# Minibinder design against a Bacillota VWA domain-containing protein

The starting design is a helical minibinder of 94 residues. Its placement on the target, a VWA domain-containing protein from Bacillota, is uncertain, so there are no dependable contacts to begin from. All structures here are models, and every effect on binding is a prediction drawn from them.

Target sequence: MGKQTSDYTFKNNFIIKNMTKSKKNKLNDYYTPDSIFYDKDNEIILEHSSTGDRKVHIGELTQFIEYAINSPNDKKKSLIIFLDGSSKHAPKVEKEHDRLKKYIDDLFIYLNLKYINFIGIVKYSKELNNLDLEILYSKCKKVLERR

Starting design: MREAIDRVVDRAFRSPRKRFFRGLGVLFSVAEDSLRAAGVSEDDRDRLTLDAMRVFRDEILRRPGRPPDFSGIENPILRRALEAAFDALRRDDD

Structure prediction before any mutation:
Amino acid sequence: MGKQTSDYTFKNNFIIKNMTKSKKNKLNDYYTPDSIFYDKDNEIILEHSSTGDRKVHIGELTQFIEYAINSPNDKKKSLIIFLDGSSKHAPKVEKEHDRLKKYIDDLFIYLNLKYINFIGIVKYSKELNNLDLEILYSKCKKVLERR
Amino acid sequence: MREAIDRVVDRAFRSPRKRFFRGLGVLFSVAEDSLRAAGVSEDDRDRLTLDAMRVFRDEILRRPGRPPDFSGIENPILRRALEAAFDALRRDDD
């Protein structure tokens, strides 16, 4: 029964406790994440992957970093990628974490990452819904750690 | 160092850093597609892709405002695919 949640269902139903869900997800001409949550100091970008294509995760990382370094506000930015592939070919969190971390460490560490607080990847489950942000962070495999 | 890299990236494209990040996105996609079609293993694709990204970064830093020179990429399938893709990307920006 390992049914995966559709991107549409995730977009409409997932919440982070005590944070406001943005009504508009389009951040620029090229970047429309699945969900955005914010409070006074934080902007949290969520991406759900029901198929788990490797190019999609790298693209999401690249778009997020470009957005964060050019952001028009000073909120701290976080990206959480939820993997929800149920097929035997779906990518595993550990392998995708390792791949994305190499890209950060090799290519993006030279950029001004001042406004990036957290980048993490996690296997989606319904138990992740409605958690406090710090608890949600603790469930993730961390691609970029806070300074 | 990070601020210095940001300034070099801006000079390299003569425009906002978005040309750099779009080029990086094109590179990721082209490398994955071309190497997978050629039967290259996942681990080798990761290594070859990271090496190509380093060439791209170094070219942007060395010759700002010029198309990247991919001649230093040893894998000929990847090299030709990247040359074709970046020629198309440059024409699209004109």

Each mutant is made from the parent, meaning the best design so far, and is compared with it. Substitutions always refer to the binder.

## Helix 3 and its neighbors

E32M+D46E ranks lower than the starting design. The first substitution replaces an acid in helix 2 with a hydrophobic side chain, and the second lengthens an acid in helix 3 by a methylene group. Neither parent nor mutant docks reliably, so contacts cannot explain the drop, and the pair leaves open which substitution is responsible.

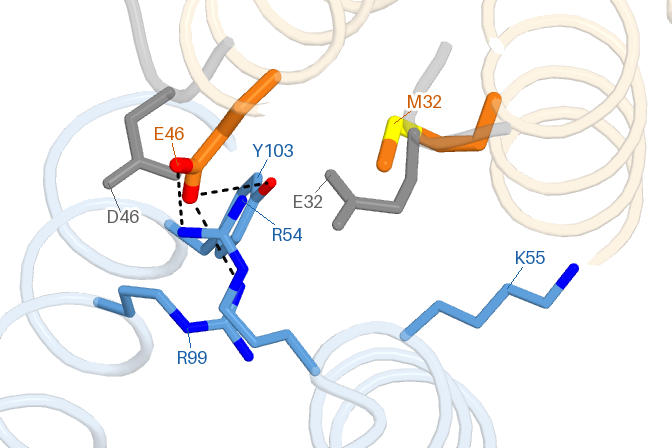
E32M+D46E near target R54, K55, R99 and Y103, with old side chains in gray, new ones in orange and target residues in blue. Dashes in these pictures mark polar contacts in a single prediction; only those that persist from model to model count as bonds in the text.

E42D leaves predicted binding about the same. This helix 3 residue keeps its charge on a shorter side chain. E42 has no dependable partner in the parent, while D42 forms a modeled salt bridge with target R54. The ion pair brings no evident gain, and E42 stays.

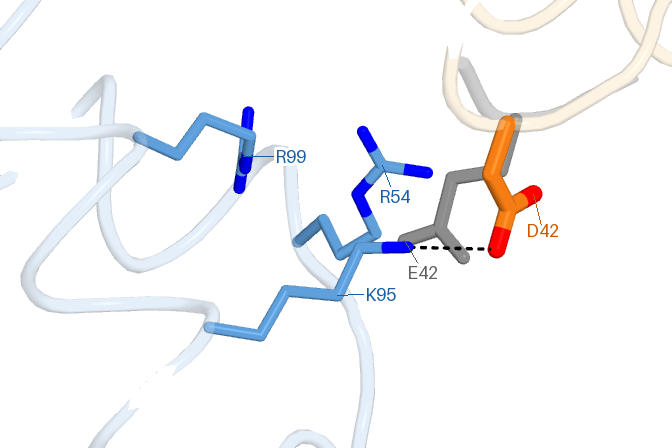
E42D with target R54, K95 and R99.

L50N is predicted to weaken binding. It puts a small polar amide in place of a hydrophobic leucine in helix 3. Losing nonpolar surface could be the cost, but the binder's position is uncertain both before and after, so no particular contact can be blamed.

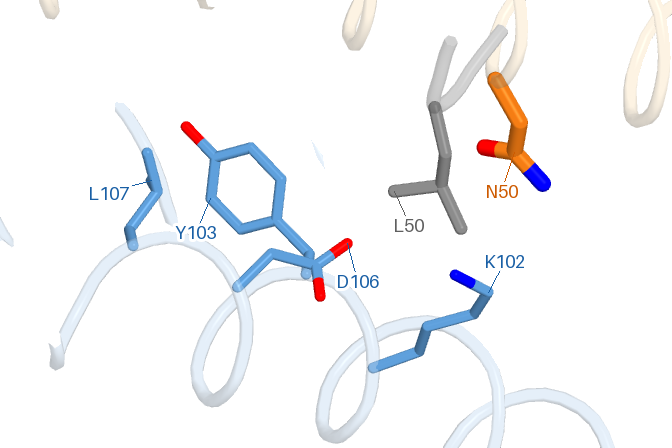
L50N with target K102, Y103, D106 and L107.

With D46Q, predicted binding is weaker. Glutamine can still form hydrogen bonds, but it is longer than aspartate and has no charge. The docking remains unresolved, although this single substitution does show that position 46 matters.

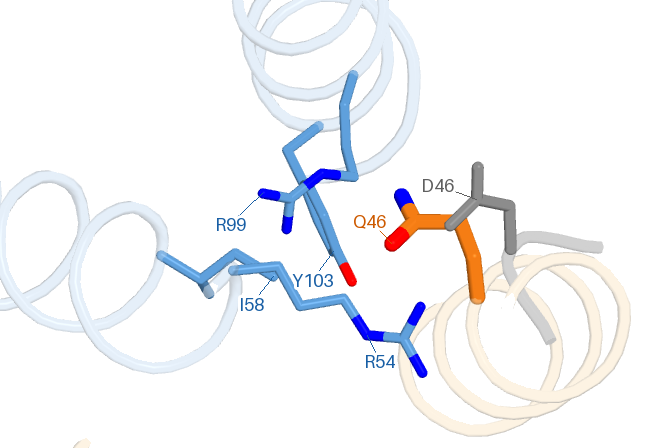
D46Q with target R54, I58, R99 and Y103.

R17E+M53Q ranks about level with the parent and is not kept. It reverses a charge in helix 2 and makes a hydrophobic site in helix 3 polar. Neither model gives trustworthy contacts, and the result could reflect two neutral substitutions or two that cancel.

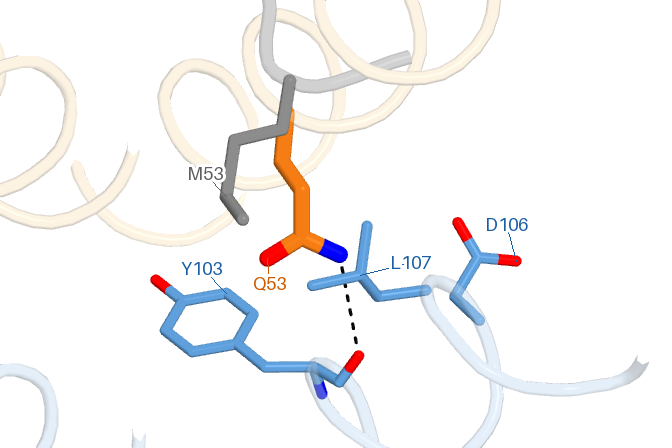
M53Q, from the R17E+M53Q mutant, with target Y103, D106 and L107.

D46T ranks lower. Threonine is close to aspartate in size, but it is neutral and branched at the beta carbon, which tends to suit helices poorly. With no settled binding mode, the loss of charge is a plausible cause shared with D46Q.

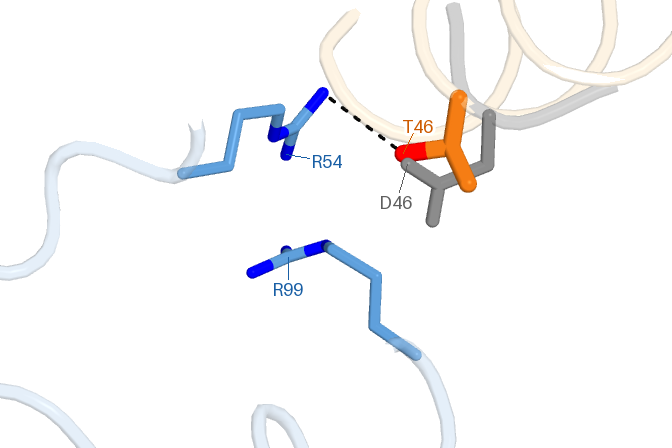
D46T with target R54 and R99.

For K18N+D46K, predicted binding is weaker. Helix 2 loses a positive charge, position 46 turns from negative to positive, and the placement is still unreliable. K18N may contribute, but every replacement of D46 has come with a lower rank. The inference is that this site prefers a short acid, though the evidence against glutamate is clouded by E32M.

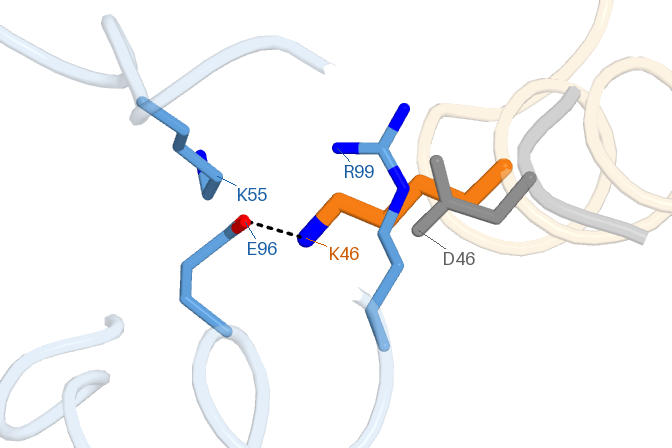
D46K with target K55, E96 and R99, the old binder laid onto the new pose.

## Helix 4

R90L makes no appreciable difference to the ranking. It exchanges a charged side chain near the binder's C terminus for a hydrophobic one, and the complex is as poorly defined as before. The starting design remains the parent.

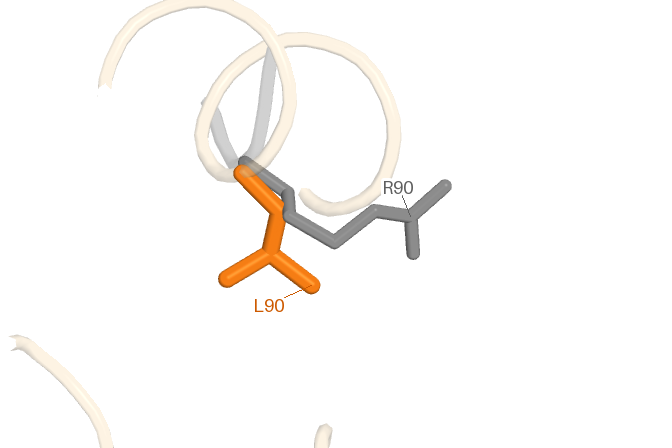
R90L, with no target residue close enough to be drawn.

## The end of helix 3 and the target loop

L61F is predicted to strengthen binding greatly. Where the leucine version has no settled position, the mutant docks convincingly, with F61 lying against Y110 and L111 in a target loop. Phenylalanine offers a broader, flatter hydrophobic surface than leucine, well suited to a tyrosine ring and an aliphatic side chain. That fit probably helps fix the binder in one orientation. This mutant becomes the parent.

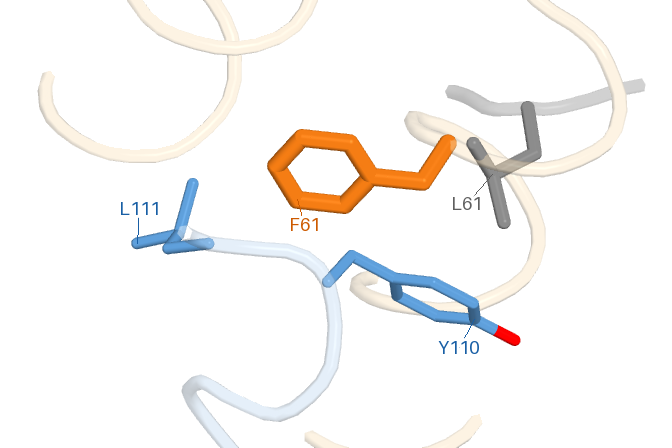
L61F with target Y110 and L111.

R57V ranks far lower than the new parent. Binder R57, one helical turn from F61, donates a hydrogen bond to the backbone of target D106 and rests against target L107, I109 and Y110. Valine is too short to cover that stretch and has no side-chain donor. The mutant loses its well-defined placement.

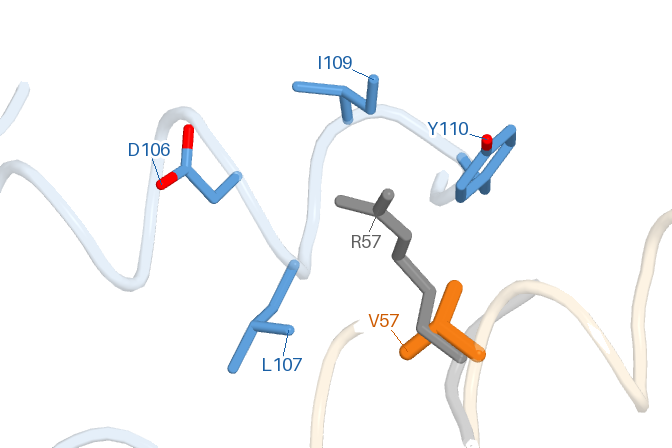
R57V with target D106, L107, I109 and Y110.

Predicted binding is also much weaker with R57W, and the docking again becomes uncertain. Tryptophan has ample hydrophobic surface, so size alone does not replace arginine. The site seems to need a long, flexible chain that can lie along the target while its charged tip reaches the D106 backbone, which neither valine nor a rigid indole provides.

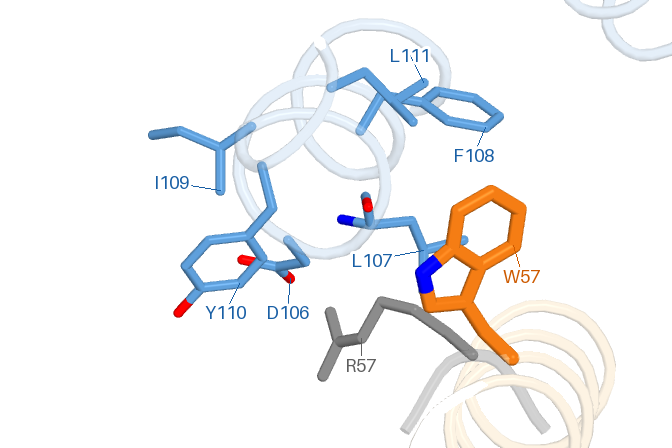
R57W with target D106, L107, F108, I109, Y110 and L111.

## Helix 2, helix 3 and the target helices

R17E ranks higher and joins L61F in the parent. In helix 2, R17 leans on target L111, whereas E17 meets target I69 and hydrogen bonds to target N70. The shorter acid may fit this edge better, and it also eases the concentration of positive charge in this part of the binder. The same substitution showed no benefit earlier, but that mutant included M53Q and lacked F61, so its value appears to depend on the background.

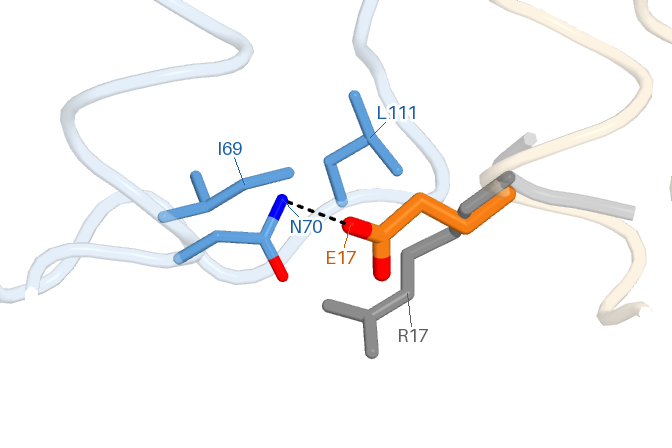
R17E with target I69, N70 and L111.

R57W, repeated on the parent carrying E17, is predicted to weaken binding sharply. R57 makes the same backbone hydrogen bond to target D106 and the same contacts with target L107, I109 and Y110 in this parent. With tryptophan, the binder once more has no reliable position. The gain in helix 2 does not make the arginine dispensable.

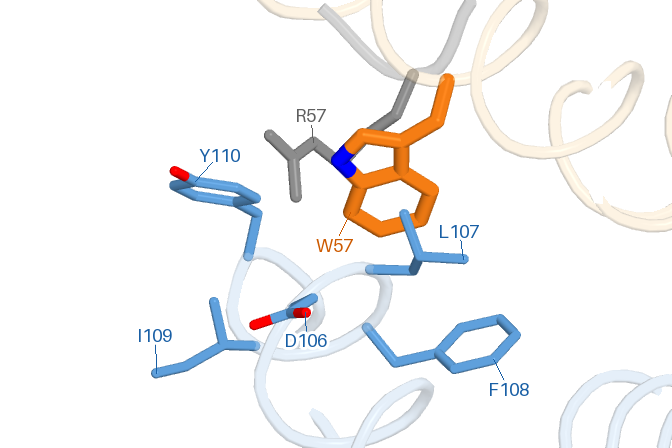
R57W in the E17 background, with target D106, L107, F108, I109 and Y110.

F21L+L50F gives stronger predicted binding and is carried forward. In helix 2, F21 touches target I65, E66, I69 and L111. The smaller L21 gives up I69, keeps the others and reaches target T62 and F108. In helix 3, L50 sits against target K102 and Y103, and the larger F50 extends that contact to target D106 and L107.

The rest of the interface adjusts too. Binder E17 now touches target L111, binder R22 meets target E66, and binder L24 meets target F108. The hydrogen bonds from binder E17 to target N70 and from binder D58 to target Y110 disappear, as does the contact between binder F61 and target L111. Better hydrophobic fit plausibly outweighs these losses, but neither substitution is tested alone, so the credit belongs to the pair.

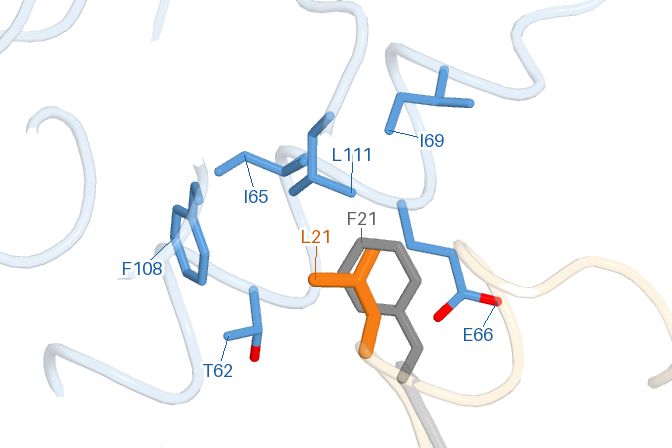
F21L, from the F21L+L50F mutant, with target T62, I65, E66, I69, F108 and L111.

K18R ranks essentially the same as the parent and is not adopted. In helix 2, K18 only grazes target E66 and N70, while R18 forms a salt bridge with E66. As with E42D, a new ion pair brings no clear benefit, perhaps because an exposed pair gains little over contact with water.

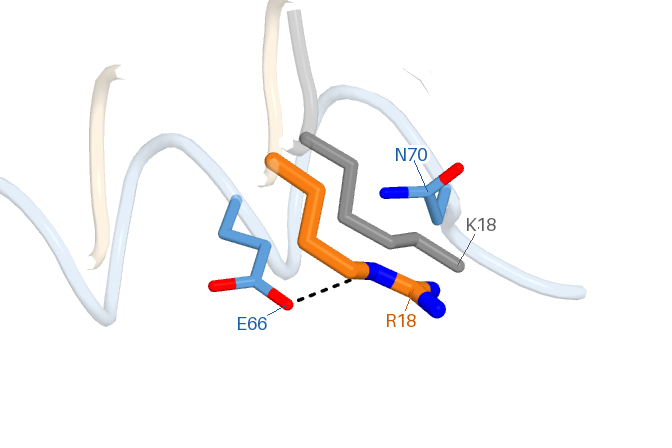
K18R with target E66 and N70.

## The whole interface

The best design is R17E+F21L+L50F+L61F. It ranks far higher than the starting design, and its interface is modeled with confidence.

Final design: MREAIDRVVDRAFRSPEKRFLRGLGVLFSVAEDSLRAAGVSEDDRDRLTFDAMRVFRDEIFRRPGRPPDFSGIENPILRRALEAAFDALRRDDD

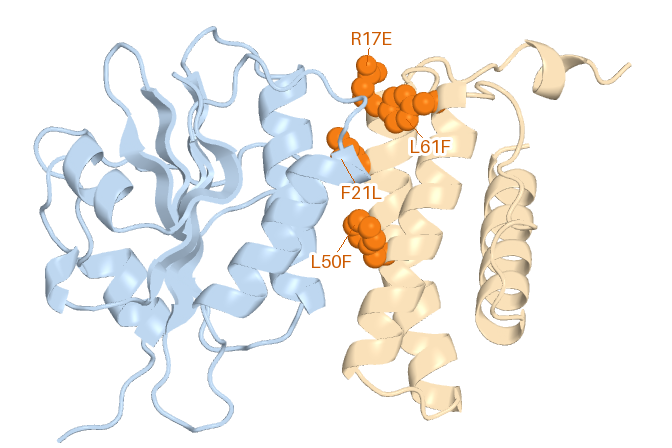
The final complex, with the target in pale blue, the binder in pale orange and side chains that differ from the start as orange spheres.

The predictions favor a binder that covers the target's hydrophobic patch around L107 and F108 and continues onto the I109 to L111 loop. The strongest evidence is for phenylalanine at binder position 61, against target Y110, and arginine at 57. In the final model, R57 bonds to the backbone of target D106, pairs with its charge and lies along the loop.

Hydrophobic side chains fill the middle. Binder F20, L21 and L24 gather around target F108, with F28 against target R54, K55 and I58, while binder F50 and M53 cover target Y103 and L107. Leucine at 21 and phenylalanine at 50 are favored together, and the roles of the others rest on modeled contacts. Glutamate is preferred to arginine at binder position 17 once F61 is present.

Complementary charges line the rim. Binder D46 bridges target R54 and R99, which may explain the preference for aspartate there. Binder E32 also pairs with target R54, binder D43 with target K95, binder R22 with target E66, and binder R54 with target D106. Binder R45 lies near the like charge of target R54, an untested possible liability.

The predictions argue against replacing binder R57 with a hydrophobic residue, changing D46, or putting a small polar side chain at 50. They give little reason to add peripheral salt bridges through positions 18 or 42.